The starting design is a 91-residue minibinder set against a DUF424 domain-containing protein from Nitrososphaerota.

Target: MSYWMKMHRSLTGEVVVAVCDSELLGLRLRVRDGYEVSVSPDFYMGRVVDWEGVKRAMEGATIINLLGNDVVSRAISEGLVCESACIEVGGIKHVQLFR

Starting design: QRILALSREAAERVVDEVMRELGYSEEDRREAVRDVIEALREAAERGGERSLLRRMIAILTRGALGSSLLKRPGWLENVQEIFDRLAEAAQ

The predicted pose of the binder on its target:
Amino acid sequence: MSYWMKMHRSLTGEVVVAVCDSELLGLRLRVRDGYEVSVSPDFYMGRVVDWEGVKRAMEGATIINLLGNDVVSRAISEGLVCESACIEVGGIKHVQLFR
Amino acid sequence: QRILALSREAAERVVDEVMRELGYSEEDRREAVRDVIEALREAAERGGERSLLRRMIAILTRGALGSSLLKRPGWLENVQEIFDRLAEAAQ
């Protein structure tokens, strides 16, 4: 399984790790009639990683943004997030972890 | 916390000014000024242990897949600059 992952860092120590399932990049998710959200390459398209790469990046993150049924299910299965904390964006699971 | 003493209008003016200095277009600024002010307000209302800035960043990134603020390199530094300028204006 592979994911797009991008790290957004500031000089003052903020680290946002954005991860999406690889097949989602660039898609438009229909949230409701008249509203779409784009799975933005500017936010998610850094490099392609496997799950171990995701976990390694998360160790230093202050905010972790996960989008995708695969990556979110994997995070649930490893006890990193509760299923009840997840929402859906256009039928796709999404969760943020705030450290 | 002094940021919260600013009127909505004063805060909007500061955000717009800083974004203009950072090179955002007028169209991008209209969209992003609203996003920033709403994120700041929500961060303040929710409270929590983390700094107001970190809570604001978390809100800006939550479902903000289309925000013009996030669609350029260096957006995180730009958010920090906006926050610092708001804090300064609230003195």
């Amino acid at each position: 399984m592979s994911y797009w992952m991008k790290m957004h860092r500031s000089l003052t120590g903020e680290v946002v790790v954005a991860v999406c399932d690889s097949e989602l990049l660039g898609l438009r998710l229909r949230v409701r009639d008249g509203y779409e959200v784009s799975v933005s390459p500017d936010f998610y398209m850094g490099r392609v990683v496997d799950w171990e790469g995701v976990k390694r990046a998360m160790e230093g993150a202050t905010i972790i943004n996960l989008l995708g049924n695969d990556v979110v299910s994997r995070a649930i299965s490893e006890g990193l997030v509760c299923e009840s904390a997840c929402i859906e964006v256009g039928g796709i699971k999404h969760v943020q972890l705030f450290r | 916390q002094r940021i919260l003493a600013l009127s909505r209008e004063a805060a909007e003016r500061v955000v717009d000014e800083v974004m203009r200095e950072l090179g955002y277009s007028e169209e991008d600024r209209r969209e992003a000024v609203r996003d920033v002010i709403e994120a700041l307000r929500e961060a303040a209302e929710r409270g929590g242990e983390r700094s107001l800035l970190r809570r604001m960043i978390a809100i800006l990134t939550r479902g903000a897949l289309g925000s013009s603020l996030l669609k350029r390199p260096g957006w995180l530094e730009n958010v920090q600059e906006i926050f610092d300028r708001l804090a300064e204006a609230a003195q």

The binder's third helix lies across the target's Glu14, Ile63, Gln96 and Phe98, with Arg50 just before it reaching the terminal Arg99. The following loop puts Leu65 against the target's Val37 and Tyr44, and the fourth helix covers the target strand from His8 to Ser10. All structures and binding effects here are computed and may be mistaken. Mutations are always in the binder, and each design is compared with its parent, the best so far.

R50E/R62N replaces Arg50, which lies against the target's Phe98 and Arg99 and hydrogen-bonds to their backbone, and Arg62, which grazes Gln96. The pair is predicted to weaken the interaction. Glu50 keeps only the Phe98 contact, and Asn62 makes faint ones. Glutamate cannot donate arginine's hydrogen bonds, a plausible cost. The starting design remains the parent.

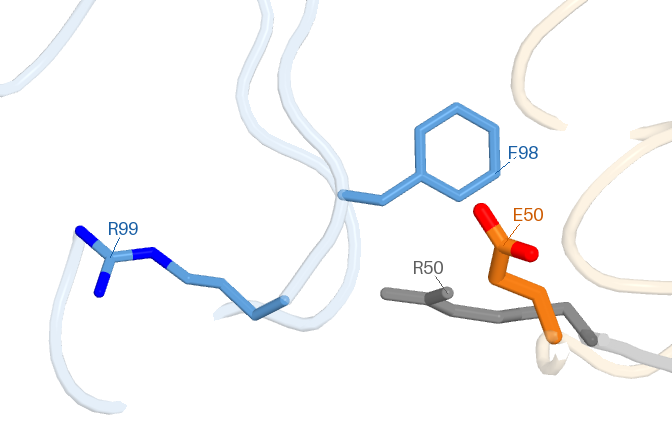
R50E beside the target's Phe98 and Arg99, with the old side chain gray, the new one orange and target residues blue. Here and below, any dashes link polar atoms that lie close in one sampled model; the text goes by what most predictions agree on, which may be fewer bonds.

I57L/L65F changes Ile57, which touches the target's Glu14 and Ile63, and Leu65, on Val37 and Tyr44. With these mutations, the binder may well bind much more avidly, by prediction. Leu57 keeps only Glu14, but Phe65 adds Leu67, Val89 and His94 to its partners. Binder residues Arg62 and Gln80 also gain hydrogen bonds. The larger ring probably fills a mostly hydrophobic patch better, though its effect is not isolated. This design becomes the parent.

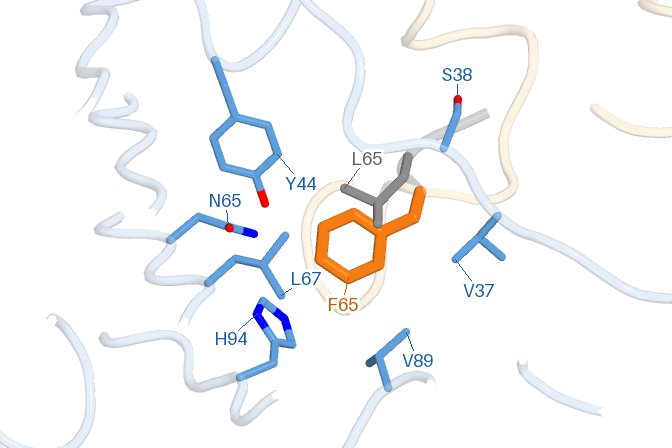
L65F among the target's Val37, Tyr44, Leu67, Val89 and His94.

R50T/R55N shortens two arginines that flank the target's Phe98, including the one bonded to its backbone. Carrying both, the binder is greatly impaired in predicted binding. Neither new residue holds a lasting contact, and the binder's Arg54 also leaves Phe98. Long side chains seem necessary to reach that ring.

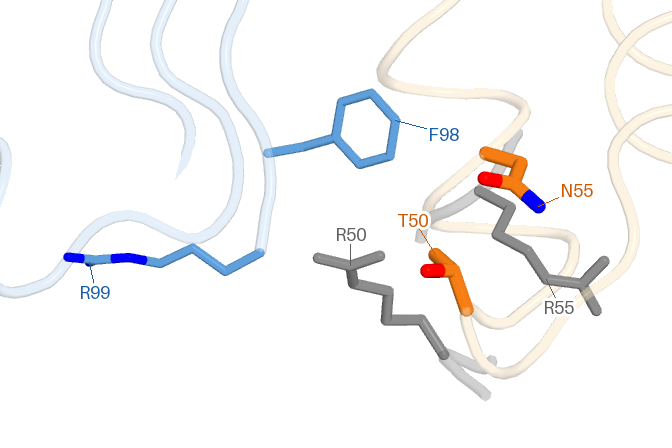
R50T/R55N near the target's Phe98 and Arg99.

L53V/A58R/K71D alters Leu53, faintly touching the target's Thr12 and Glu14; Ala58, against Ile63 and Phe98 with its backbone bonded to Gln96; and Lys71, brushing Ser38, Ser40 and Asp42. The modelled interaction weakens sharply, and no reliable bound arrangement emerges. Arginine may be too large for alanine's close-fitting site, and Asp71 could repel the target's Asp42.

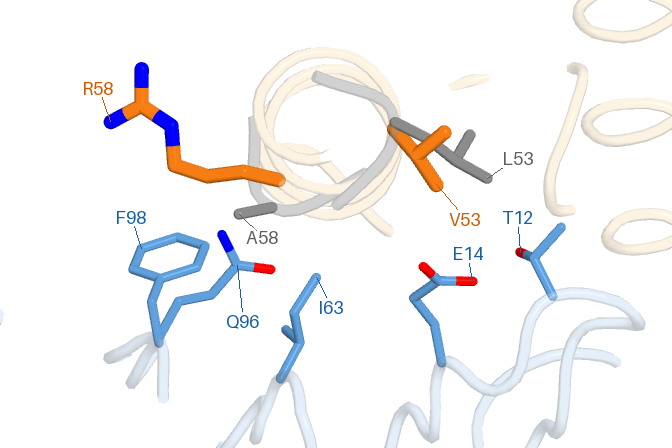
A58R/L53V with the target's Thr12, Glu14, Ile63, Gln96 and Phe98.

L53I/L57Y/R72K changes Leu57, which rests on the target's Glu14, and two peripheral residues, Leu53 near Thr12 and Glu14 and Arg72 near Asp42. The binder is expected to bind far more avidly. Tyr57 still meets Glu14, while Ile53 and Lys72 have no persistent partner. Elsewhere, Arg54 gains hydrogen bonds to the backbone of the target's Thr62 and Arg99, Phe65 meets Phe43, and some nonpolar contacts lapse. The gain may come from a reseating of the binder, which cannot be assigned to one mutation. This design is the new parent.

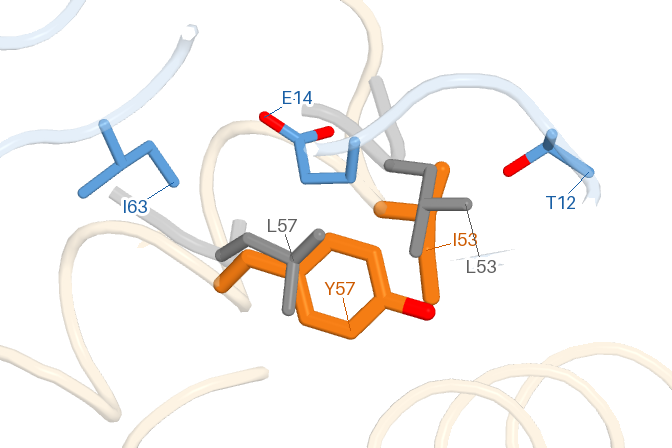
L57Y/L53I beside the target's Thr12, Glu14 and Ile63.

R50N/R54Q/G66N replaces both arginines that bond to the target's terminal backbone, with Arg54 also forming a salt bridge to Glu14, and changes Gly66, near Ser38 and Ser40. Relative to the parent, computed binding is severely impaired, and the binder's placement is uncertain. Shorter, neutral amides cannot form the salt bridge and probably miss the backbone too.

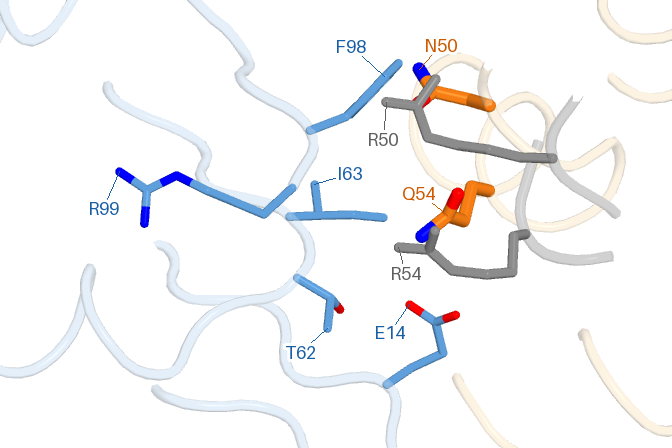
R54Q/R50N with the target's Glu14, Thr62, Phe98 and Arg99.

Y57L/T61I/L70V alters Tyr57, on the target's Glu14; Thr61, which touches Phe43 and hydrogen-bonds to Asn65 and Gln96; and Leu70, on Asp42 and Phe43. The set is predicted to weaken the interaction greatly. Leu57 adds Ile63, and Ile61 meets Val16, Phe43, Ile63 and Gln96, but both hydrogen bonds at 61 disappear. Val70 loses Asp42. Extra hydrophobic contact apparently fails to compensate, perhaps because isoleucine covers a polar glutamine without offering it a partner.

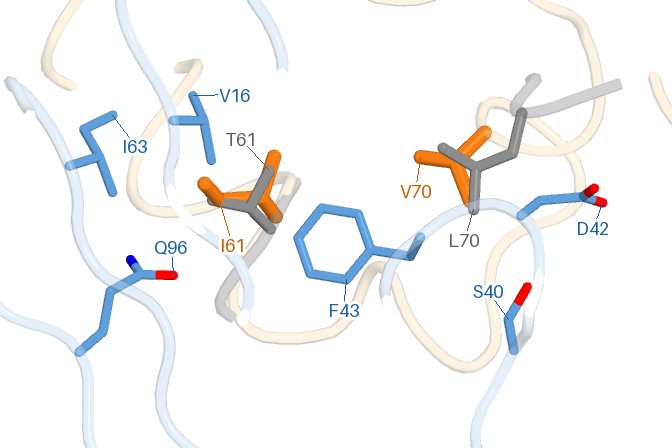
T61I/L70V among the target's Val16, Asp42, Phe43, Ile63 and Gln96.

R50W/R62T/W75N changes Arg50, at the target's Phe98 and Arg99; Arg62, skimming Asn65, His94 and Gln96; and Trp75, which lies against His8 and hydrogen-bonds to it. Modelling suggests much less avid binding and leaves the complex poorly defined. Trp50 lacks arginine's charge and flexibility, and Asn75 lacks the indole's broad face, so both ends of the interface may suffer.

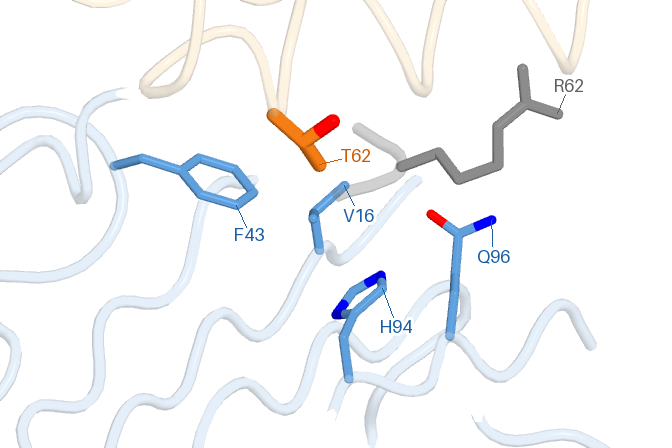
R62T, laid onto the parent's pose, with the target's Val16, Phe43, His94 and Gln96.

R50N/R62Q puts amides in place of Arg50, bonded to the target's terminal backbone, and the lightly engaged Arg62. The design is heavily impaired in predicted binding. Asn50 touches Phe98 without hydrogen-bonding, Gln62 grazes Ile87 and Gln96, and the binder's Arg55 slips off Phe98. The lost backbone bonds are again a likely cause.

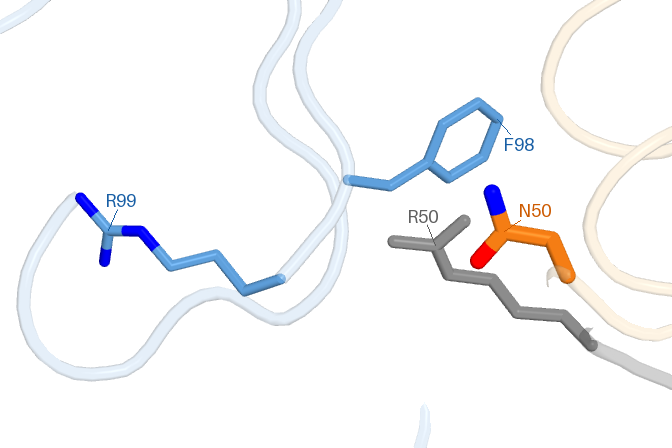
R50N beside the target's Phe98 and Arg99.

G66Q/L76E changes Gly66, just within reach of the target's Ser38 and Ser40, and Leu76, which covers His8, Arg9, Ser10 and Val16. The computed interaction is far weaker, with no dependable docking. Burying a carboxylate against the strands and Val16 is probably costly, and the loop may also need glycine's freedom.

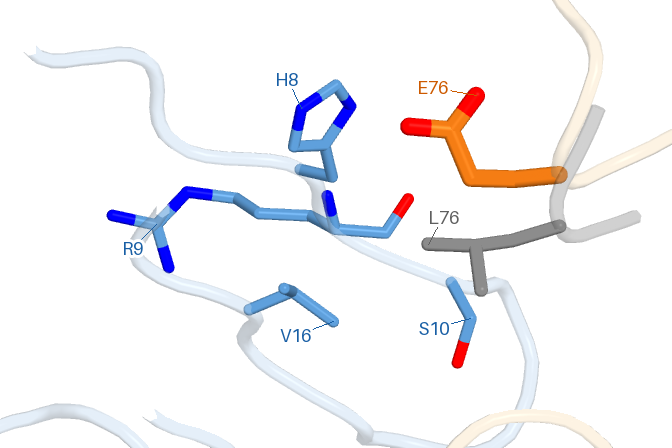
L76E against the target's His8, Arg9, Ser10 and Val16.

R62Q/F65Y replaces Arg62, loosely near the target's Asn65, His94 and Gln96, and adds a hydroxyl to Phe65, now on Phe43. The binder is expected to bind less avidly. Tyr65 sits against Val37, Tyr44 and Val89, and the backbone of Gln62 bonds to Gln96. Farther off, the binder's Arg54 loses its packing with Glu14 and its bond to Thr62. A small shift of the helix may explain the decline.

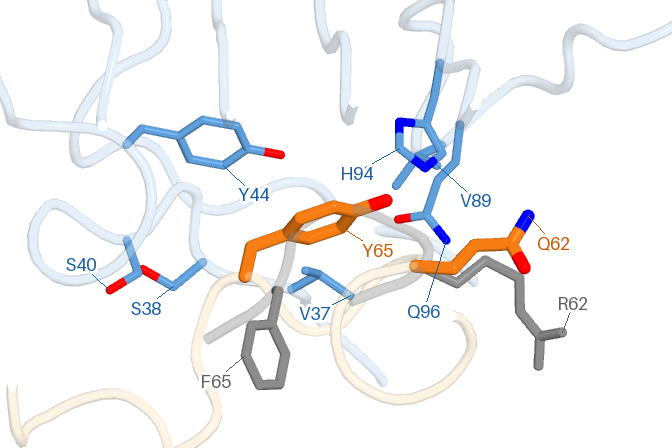
F65Y/R62Q among the target's Val37, Tyr44, Val89, His94 and Gln96.

A64S/F65I changes neighboring loop residues, Ala64 on the target's Val37 and Phe65 on Phe43. Carrying them, the binder is far poorer in modelled binding. Ser64 only brushes Tyr35, and Ile65 only brushes Val37. A more polar residue followed by a smaller, branched one seems to loosen the loop from this hydrophobic surface.

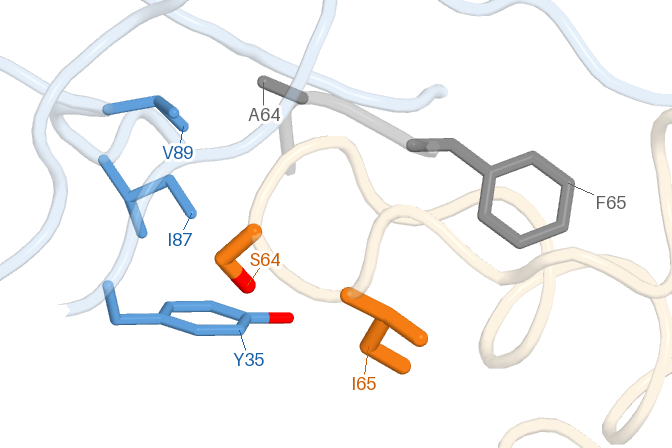
F65I/A64S, with the parent laid onto the new pose, near the target's Tyr35, Ile87 and Val89.

K71N/W75L alters Lys71, marginally touching the target's Asp42, and Trp75, the partner of His8. The pair is predicted to weaken the interaction drastically, and no convincing complex forms. Leucine is hydrophobic but supplies neither a ring nor a hydrogen bond, which may matter to His8. Losing a positive charge near Asp42 could contribute.

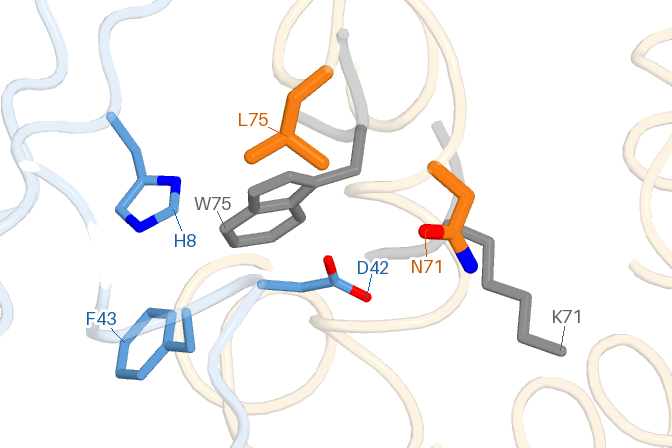
W75L/K71N, laid onto the parent's pose, with the target's His8, Asp42 and Phe43.

Y57I/L76P/E77Q changes Tyr57, on the target's Glu14; Leu76, over His8 to Ser10 and Val16; and Glu77, which touches Ser10 and Leu11 and bonds to the Leu11 backbone. Predicted binding is much less avid. Ile57 adds Ile63, Pro76 loses Val16, and Gln77 keeps the bond but loses Ser10. The binder's Trp75 and Gln80 gain contacts, while Arg54 loses its bond to Thr62. Proline may strain the fourth helix, and removing tyrosine may unsettle the third.

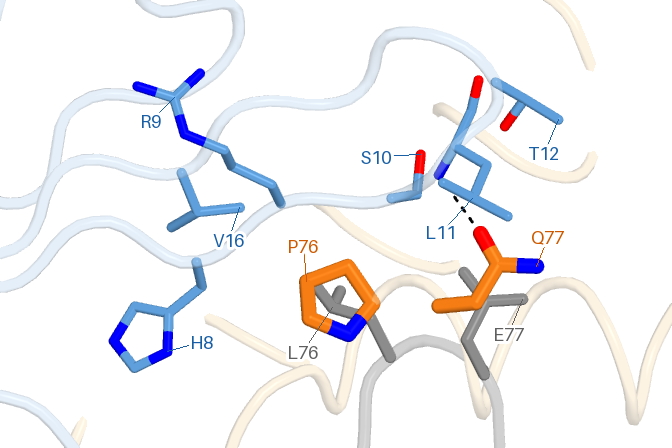
L76P/E77Q along the target's His8 to Thr12 and Val16.

R55M/E77R replaces Arg55, against the target's Phe98, and reverses the charge of Glu77, at Ser10 and Leu11. Computed binding is badly impaired, with no trustworthy placement. Arginine cannot accept a backbone hydrogen bond as glutamate can, and methionine removes a cation from beside an aromatic ring. Either could be responsible.

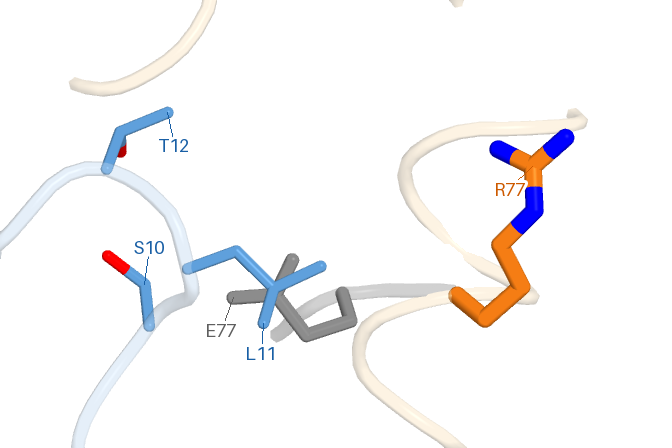
E77R beside the target's Ser10, Leu11 and Thr12.

R54T/R55M/F65E changes Arg54, which links the target's Glu14, Thr62, Phe98 and Arg99; Arg55, on Phe98; and Phe65, on Phe43. The modelled interaction is far weaker, and the binder finds no settled position. Threonine cannot supply the salt bridge and Glu65 brings charge to a hydrophobic patch, so two anchors probably fail together.

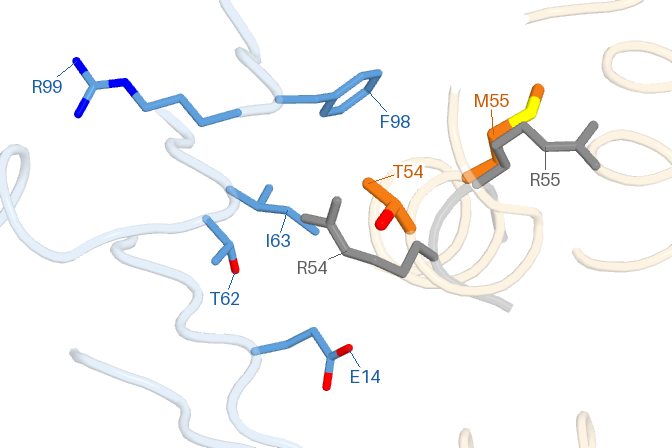
R54T/R55M with the target's Glu14, Thr62, Phe98 and Arg99.

R54N/F65A/L76F alters Arg54, paired with the target's Glu14; Phe65, on Phe43; and Leu76, over the His8 strand and Val16. The binder is expected to bind far less avidly, and its bound geometry is unresolved. Losing the charge at 54 and the ring at 65 could suffice, so this says little about phenylalanine at 76.

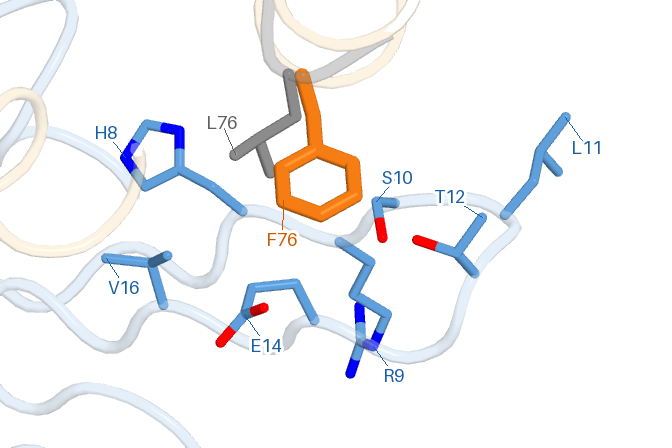
L76F, laid onto the parent's pose, with the target's His8 to Thr12, Glu14 and Val16.

The best design is the one made by adding L53I/L57Y/R72K to I57L/L65F. It differs from the start by L53I/I57Y/L65F/R72K, has a confidently modelled interface and is predicted to bind far better.

Final design: QRILALSREAAERVVDEVMRELGYSEEDRREAVRDVIEALREAAERGGERSLIRRMYAILTRGAFGSSLLKKPGWLENVQEIFDRLAEAAQ

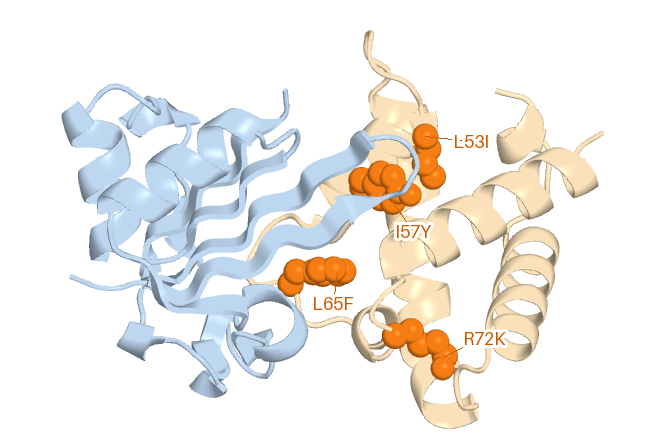
The final complex, with the target pale blue, the binder pale orange and side chains that differ from the start as orange spheres.

Since mutations always come in groups, the preferences of single positions are inferences. Around the target's Glu14, Phe98 and Arg99, the predictions favor long, positive side chains: Arg50 for backbone hydrogen bonds, Arg54 for these and the salt bridge, and Arg55 beside the ring. Tyrosine is favored at binder position 57, although its contacts alone do not show why.

In the middle, they favor a small Ala58 against the target's Phe98 and a hydrogen-bonding Thr61 at Gln96. The binder's loop uses the Gly63 backbone to bond to the target's Tyr44, Asn65 and His94, and presents nonpolar Ala64, Phe65 and Leu70 to the surface around Val37 and Phe43. Along the target's His8 to Leu11, the preferred set is an aromatic hydrogen-bond partner at 75, leucine at 76 and an acceptor such as glutamate at 77.

The predictions argue against shortening or neutralizing the anchoring arginines, crowding position 58, trading the hydroxyl at 61 for hydrophobic bulk, shrinking or charging position 65, and putting an acid or proline at 76.